Engineer: The target is a molybdopterin oxidoreductase from Bacillota, or possibly one domain of it.

Target sequence: METKYTCIVCPRSCDLVVFEQDGEWKVKGNSCPRGAEYGLNEHTHPKRMITTTVKMAHAKDNHRLLPVISSDFVPKEKLKDCLSYLYGLEIEAPVKLHDKIVENILDTGVDILAARDMERME

The starting binder is an antibody Fv: VH: EVQLVQSGAEVKKPGESLKISCKGSGYTFTAYRMGWVRQMPGKGLEWMGDIIPSNSRTTYSEKFKVQVTISADKSISTAYLQWSSLKASDTAMYYCARALEYVVYIMNVILGYWGQGTLVTVSS VL: DIVMTQTPLSLSVTPGQPASISCRSSQSLQLDFGINYLHWYLQKPGQSPQLLIYKASNRASGVPDRFSGSGSGTDFTLKISRVEAEDVGVYYCSQSRRRPPTFGQGTKVEIK

Co-folded model of the target and the binder:
């Protein structure tokens, strides 16, 4: 009935415990109200930014991976499928910083963006 | 519903120019690569090249890159295949085909949707 | 260029019986993590090609479950569990692992 989280909303890094009481989710161990909100959201509606790489072809200096970042948080339950999709792609140079590599990944409403420029080999 | 509608059949003489078209509807035209595939009479399929319509970046098969020009007009959701000087050996069916995946930079294009084809006949 | 070789080139099948088409590539079609860029198309008489199977085993939208794809690396198979009259036409395998994408010679499937 208890689930533990490490709060990431401030430098204190509180050890949170989320538990059910009287049909409601409660949080203890937080040092501030933001920690309680984090614990509840993490337990009920967890979301994650995607920061990873995709395979790259024809890049200058033979770079084989392009760093990418999501445009917003995705639901945690979709993260594995999104990563599996991205790991199955090969994209080609050139790309520019913030180019949409994937638009609306897996119907999340979230885009995957290039996190750097990548020039094409000659 | 995704639809690719190509221009009608053409009968031409060697040396003439030609531009055939492929109009896409039922999807965001600029979000997908558009390719061209040749099928010579009684033969199989040959990829000619493709285009990213949003920025007009083209990729050609080495076999075709000096033979044809691929272009697009995103304002009317239309891709084109063009010859400056036709040869009898250009007699074939030409298909446009849209990428399956919503990833314009993808190297590994899967041709998910196909136009009805444009028959080009070049004879003296 | 990656050469795609299909066998058989022609297949005559009794309605309701299974059919199997083989496709071999001159180079591996496998990307990292087991993804194979091998696809199957059907061109029915007088029609444009239509995608049946992509990435070796995924059925395209609207494709009946009697069609299945399998294989990896350089050897791939398309199976039709029970051939119907509407399945006649030429079947092509295709790779998109390396540019240019290339197609097999085609397998003509007929009903006898």
């Amino acid at each position: 009935m208890e689930t533990k989280y490490t709060c990431i909303v401030c430098p204190r890094s509180c050890d949170l415990v989320v538990f059910e009481q009287d049909g409601e989710w409660k949080v203890k161990g937080n040092s501030c109200p933001r920690g309680a909100e984090y614990g509840l959201n993490e337990h009920t509606h967890p979301k994650r930014m995607i920061t990873t790489t995709v395979k790259m072809a024809h890049a200058k200096d033979n770079h084989r991976l392009l760093p990418v970042i999501s445009s917003d948080f995705v639901p945690k339950e979709k993260l594995k499928d999104c990563l599996s999709y991205l790991y199955g792609l090969e994209i080609e140079a050139p790309v520019k910083l913030h180019d949409k590599i994937v638009e609306n990944i897996l119907d999340t409403g979230v885009d995957i963006l290039a996190a750097r420029d990548m020039e094409r080999m000659e | 519903e995704v639809q690719l509608v190509q221009s009608g059949a053409e009968v031409k003489k060697p040396g003439e120019s030609l531009k055939i078209s492929c109009k896409g509807s039922g999807y965001t035209f600029t979000a997908y690569r558009m390719g061209w595939v040749r099928q010579m009479p009684g033969k199989g399929l040959e990829w000619m090249g493709d285009i990213i319509p949003s920025n007009s970046r083209t990729t050609y098969s080495e076999k075709f890159k000096v033979q044809v020009t691929i272009s697009a007009d995103k304002s009317i959701s239309t891709a084109y295949l063009q010859w400056s000087s036709l040869k009898a050996s250009d007699t074939a069916m030409y298909y446009c085909a849209r990428a399956l995946e919503y990833v314009v930079y993808i190297m590994n294009v899967i041709l998910g949707y196909w136009g009805q084809g444009t028959l080009v006949t070049v004879s003296s | 260029d990656i050469v795609m070789t299909q066998t058989p080139l022609s297949l005559s099948v009794t309605p309701g019986q299974p059919a199997s088409i083989s496709c071999r590539s001159s180079q591996s079609l496998q990307l990292d993590f087991g993804i194979n860029y091998l696809h199957w198309y059907l061109q029915k008489p007088g029609q444009s090609p239509q995608l049946l199977i992509y990435k070796a085993s995924n059925r395209a939208s609207g494709v009946p479950d009697r069609f299945s794809g399998s294989g990896s690396g350089t050897d791939f198979t398309l199976k039709i569990s029970r051939v119907e009259a509407e399945d006649v036409g030429v079947y092509y395998c295709s790779q998109s692992r390396r540019r240019p994408p290339t197609f097999g010679q085609g397998t003509k499937v007929e009903i006898k």

Numbering runs sequentially along each chain. Where is the site?

Analyst: It covers target strand residues K55, A57 and L89 to E92, helical Y85, Y87 and G88, and nearby loops. All structures and binding effects here are computed predictions rather than laboratory measurements.

Engineer: Take heavy-chain V103→F with light-chain I35→T. The valine rests against target Y85, L89 and V102, while the isoleucine grazes G88. Is this mutant predicted to bind more strongly?

Analyst: No, it appears to bind far more weakly, with no reliable pose. Phenylalanine may crowd the valine's space, though either mutation could be responsible. The starting Fv remains the working design.

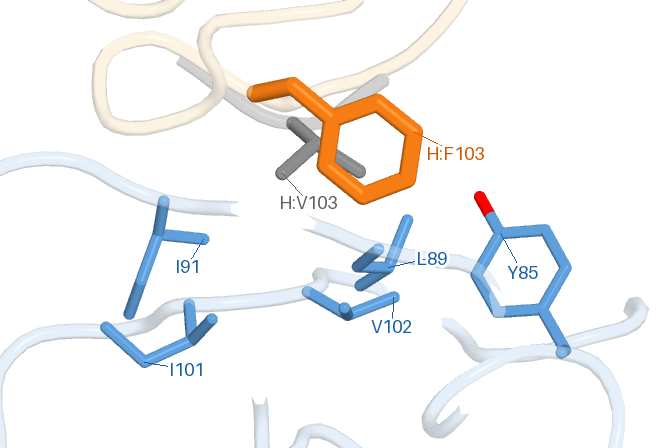
Heavy-chain V103→F near target Y85, L89 and V102, with the old side chain gray, the new orange and target residues blue. Each close-up shows one of several predicted models, with close polar atoms joined by dashes; the text counts only contacts that most of the models share.

Engineer: Heavy-chain R57 forms a salt bridge with target E92 and hydrogen-bonds to P94's backbone. Heavy-chain Y105 contacts target I91 and V95 and bonds to D99 and E92's backbone. Are R57→Y and Y105→W likely to make the binder stickier?

Analyst: No, it is predicted to be much less sticky, and its placement is uncertain. Losing arginine's charge or tyrosine's hydroxyl could matter.

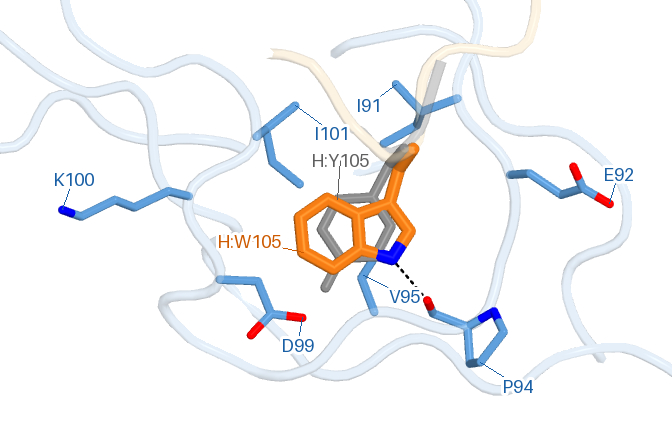
Heavy-chain Y105→W near target I91, V95 and D99.

Engineer: Heavy-chain I106 brushes target L89 to I91. Heavy-chain M107 lies against target A57, H58, E90 and E92, pairing backbones with E90. Is binding preserved with I106→G and M107→I?

Analyst: Yes, predicted binding is essentially preserved. I107 keeps the backbone bond and meets target E90 to E92, though some neighboring contacts drop away. Another hydrophobic residue apparently serves here. Neither mutation is carried forward.

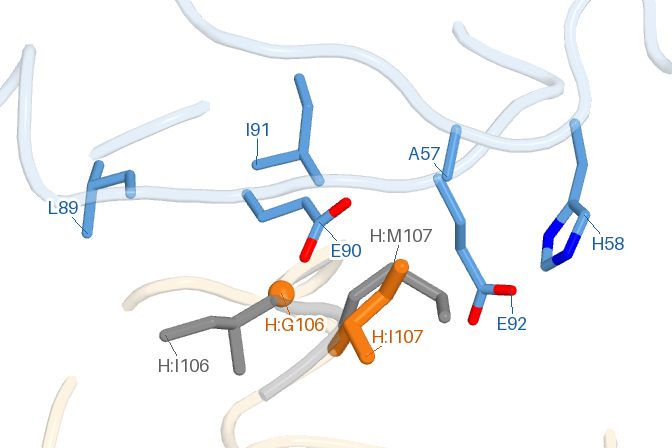
Heavy-chain I106→G and M107→I near target A57, H58 and E90.

Engineer: Beside that methionine, heavy-chain N108 just reaches target E90. With heavy-chain M107→G and N108→S, is binding tightened or loosened?

Analyst: Greatly loosened, by the look of the prediction, with no dependable pose. Glycine may remove packing and make the paired backbone too flexible, though serine could contribute.

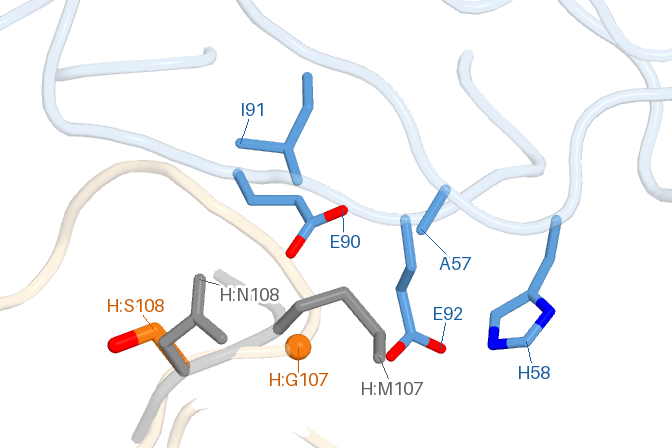
Heavy-chain M107→G and N108→S, overlaid on the earlier pose near target H58 and E90.

Engineer: Suppose heavy-chain V104→L and I106→N are introduced. V104 has no stable target contact, and I106 only skims the strand. What happens to binding?

Analyst: It is predicted to improve, and this becomes the working design. L104 still lacks a stable contact and N106 grazes target L89 and E90, so the contacts don't explain the gain.

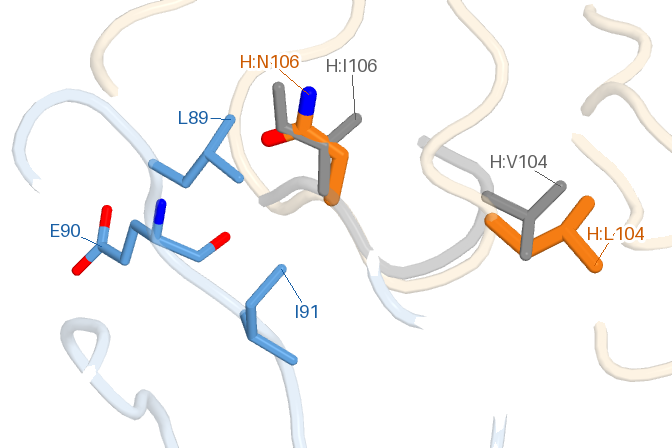
Heavy-chain V104→L and I106→N with target L89, E90 and I91.

Engineer: Heavy-chain R57 now bonds to the target backbone from E92 to P94 and pairs with E92's charge. Light-chain F33 leans on target Y87. Does binding survive R57→V and F33→W intact?

Analyst: No, predicted binding weakens. Neither replacement keeps a steady contact. Valine cannot supply arginine's hydrogen bonds, and tryptophan may fit poorly beside Y87.

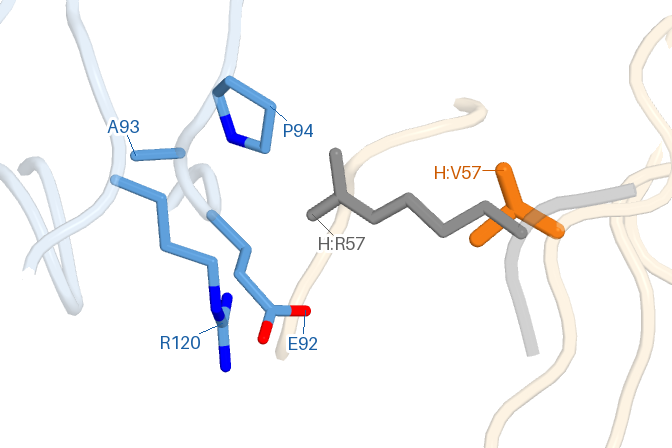
Heavy-chain R57→V near target E92, A93, P94 and R120.

Engineer: Heavy-chain E101 hydrogen-bonds to target Y85. Light-chain R97 makes a salt bridge with target E90, near positive K55. Is the E101→D, R97→Y mutant predicted to bind more strongly?

Analyst: No, it appears to bind far more weakly. Both new residues scarcely reach their partners, although light-chain R98 takes up a bridge to E90. Aspartate may be too short, and tyrosine lacks the complementary charge.

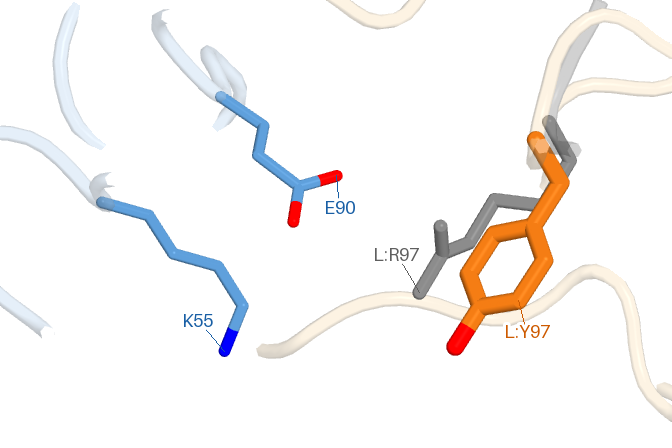
Light-chain R97→Y near target K55 and E90.

Engineer: Heavy-chain N106 grazes target L89 and E90, and light-chain D32 forms a salt bridge with target K55. Are N106→W and D32→L likely to make the binder stickier?

Analyst: No, it is expected to be far less sticky, and no convincing pose emerges. The cause could be added bulk beside the strand, the lost charge pair, or both.

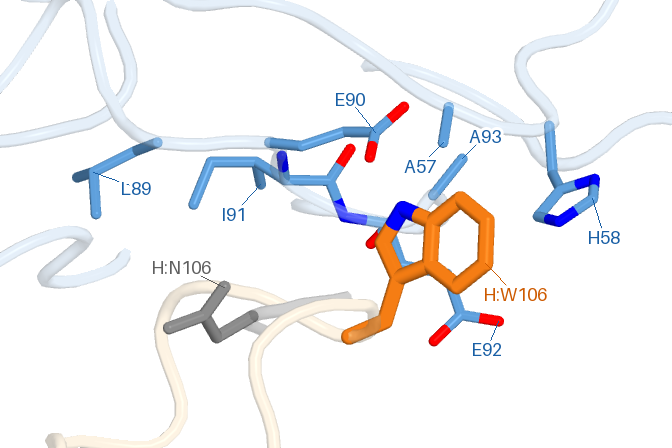
Heavy-chain N106→W, overlaid on the earlier pose near target L89, E90 and I91.

Engineer: Is binding preserved with light-chain F33→W and R97→N, which replace the ring against target Y87 and the bridge to E90?

Analyst: No, it's sharply reduced in the prediction, with no trustworthy pose. Asparagine cannot form that bridge. Both mutants containing W33 fare worse, but neither isolates it.

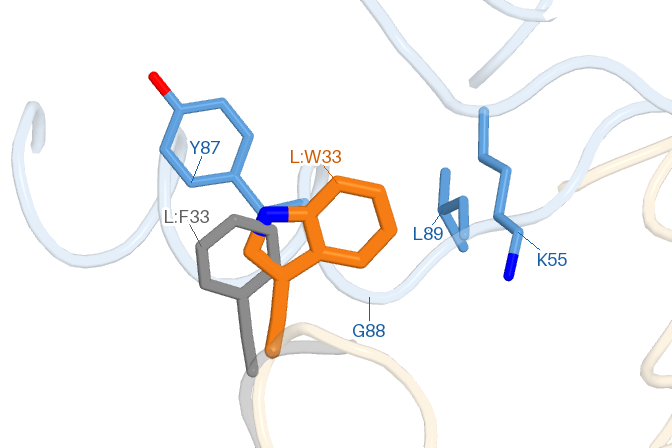
Light-chain F33→W near target K55, Y87 and G88.

Engineer: Light-chain L31 sits against target K55 and E90, beside light-chain D32's bridge to K55. With L31→P and D32→S, is binding tightened or loosened?

Analyst: Much loosened, as modelled. Both replacements only brush K55, suggesting that this lysine needs packing, an opposite charge, or both. Proline might also distort the loop.

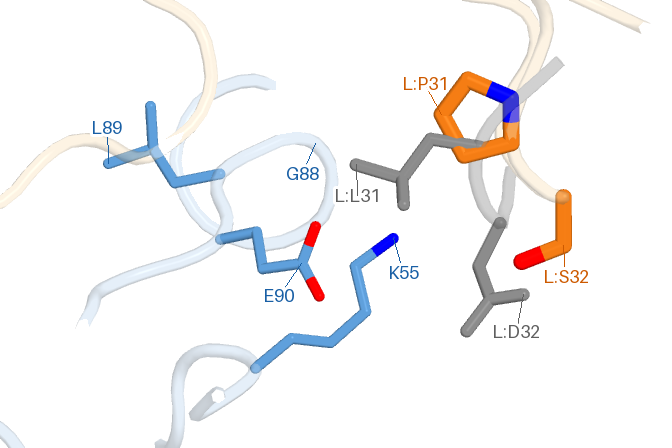
Light-chain L31→P and D32→S near target K55 and E90.

Engineer: Suppose heavy-chain V103→G and light-chain F33→V are introduced, shrinking the residues against target L89 and Y87 respectively. What happens?

Analyst: Predicted binding weakens greatly, and the pose is unresolved. Smaller side chains plausibly leave those hydrophobic surfaces uncovered.

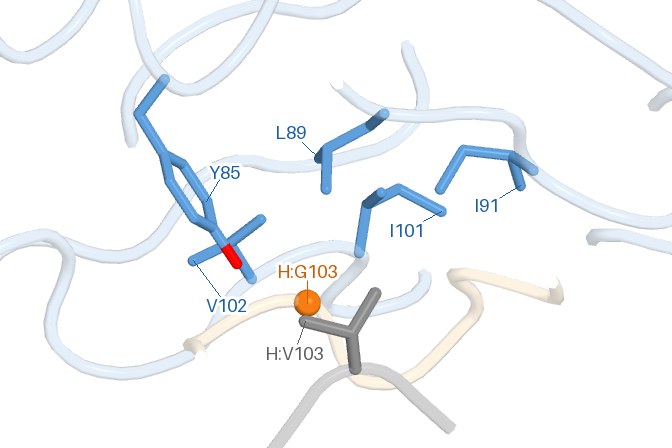
Heavy-chain V103→G near target Y85, L89 and V102.

Engineer: Does binding survive heavy-chain M107→N and light-chain F33→D intact? The methionine covers target A57, H58, E90 and E92, and the phenylalanine meets Y87.

Analyst: No, it is computed to weaken severely, without a reliable pose. Both mutations put short polar groups where nonpolar ones pack, which probably suits these surfaces poorly.

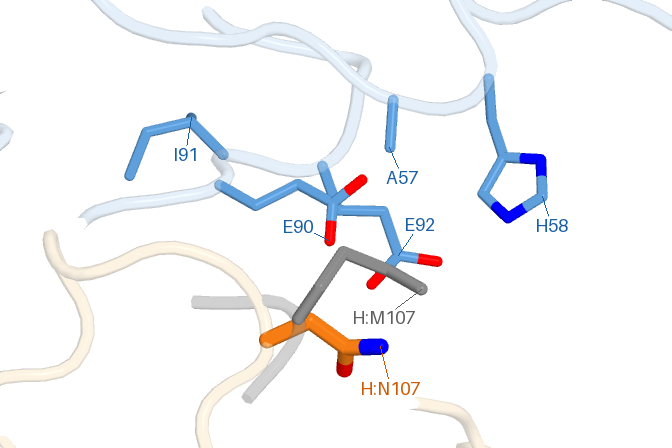
Heavy-chain M107→N, overlaid on the earlier pose near target A57, H58 and E90.

Engineer: Heavy-chain V103 contacts target L89, while heavy-chain Y105 meets target V95 and bonds to D99 and E92's backbone. Is the V103→H, Y105→N mutant predicted to bind more strongly?

Analyst: No, it appears to bind much more weakly. H103 gains a hydrogen bond to target Y85, and N105 bonds to the E92 and P94 backbones but loses D99. The new bonds may not repay burying histidine or losing the tyrosine.

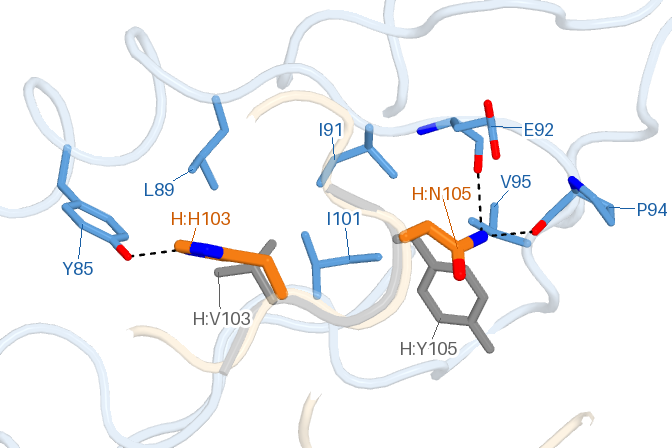
Heavy-chain V103→H and Y105→N near target Y85, E92 and V95.

Engineer: Heavy-chain A31 has no lasting contact, and light-chain Y37 hydrogen-bonds to target G88's backbone. Are A31→S and Y37→Q likely to make the binder stickier?

Analyst: Yes, it is predicted to be stickier, and both join the working design. Q37 only grazes G88, but S31 hydrogen-bonds to target E103, and heavy-chain Y102 switches to a backbone pairing with E103. That may explain the gain, though neither mutation is isolated.

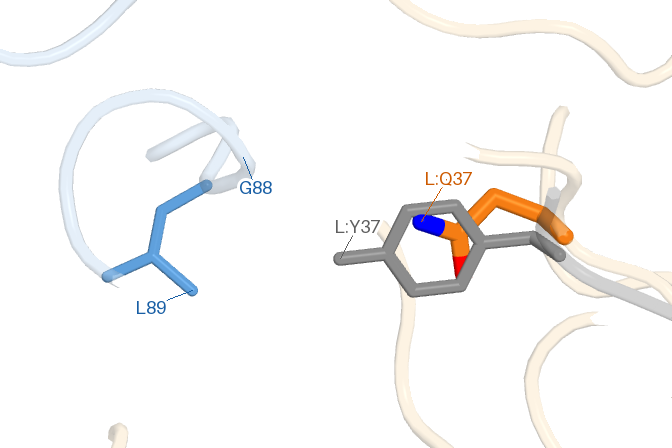
Light-chain Y37→Q near target G88 and L89.

Engineer: Heavy-chain R57 now bonds to the backbones of target A93 and P94, near positive R120. Heavy-chain L104 brushes target I101. Is binding preserved with R57→Q and L104→M?

Analyst: No, predicted binding is greatly reduced. M104 gains a backbone bond to I101, but Q57 hardly reaches P94, and the hydrogen bonds to target E103 disappear. Arginine's reach may help position the whole interface.

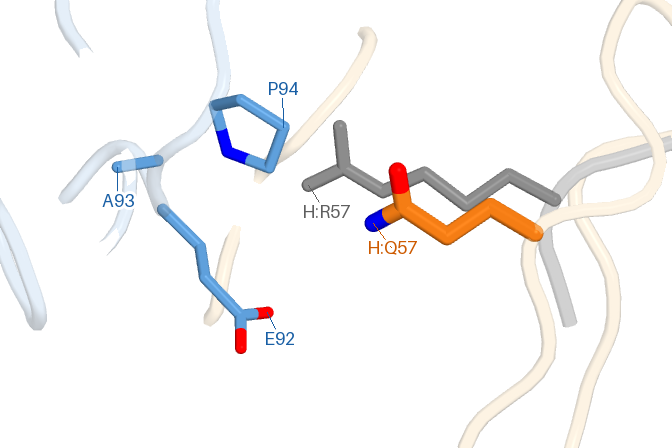
Heavy-chain R57→Q near target E92, A93 and P94.

Engineer: Which design is best overall?

Analyst: The one carrying heavy-chain A31→S, V104→L and I106→N with light-chain Y37→Q. It is predicted to bind far better than the start, with moderate confidence in its interface.

Its sequence: VH: EVQLVQSGAEVKKPGESLKISCKGSGYTFTSYRMGWVRQMPGKGLEWMGDIIPSNSRTTYSEKFKVQVTISADKSISTAYLQWSSLKASDTAMYYCARALEYVLYNMNVILGYWGQGTLVTVSS VL: DIVMTQTPLSLSVTPGQPASISCRSSQSLQLDFGINQLHWYLQKPGQSPQLLIYKASNRASGVPDRFSGSGSGTDFTLKISRVEAEDVGVYYCSQSRRRPPTFGQGTKVEIK

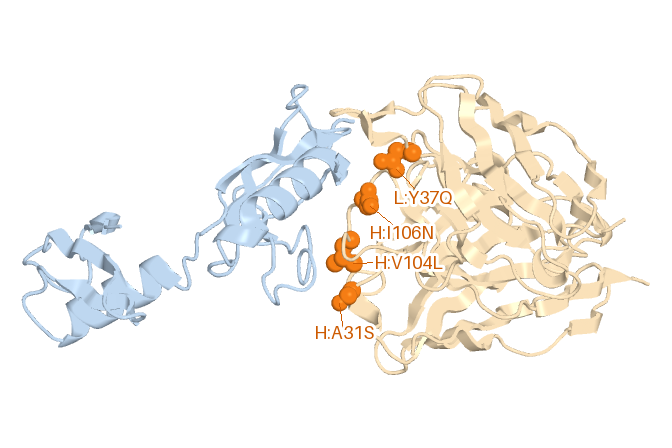
The final complex, target pale blue and binder pale orange, with side chains that differ from the start as orange spheres.

Engineer: What does this target want from a binder?

Analyst: The predictions favor a heavy-chain loop pairing backbones with target E90 and E92, with compact, nonpolar V103, aromatic Y105 and hydrophobic methionine or isoleucine at 107. Around it, they favor heavy-chain hydrogen bonders: S31 for target E103, long R57 for the backbone near P94, and E101 for Y85.

On the light chain, they favor nonpolar L31 and acidic D32 at target K55, F33 against Y87, and basic R97 and R99 opposite E90 and E92.

They disfavor removing those charges, shortening the hydrogen bonders, making packing residues tiny or polar, and adding bulkier rings. Because the mutations come in pairs, each single-position preference remains an inference.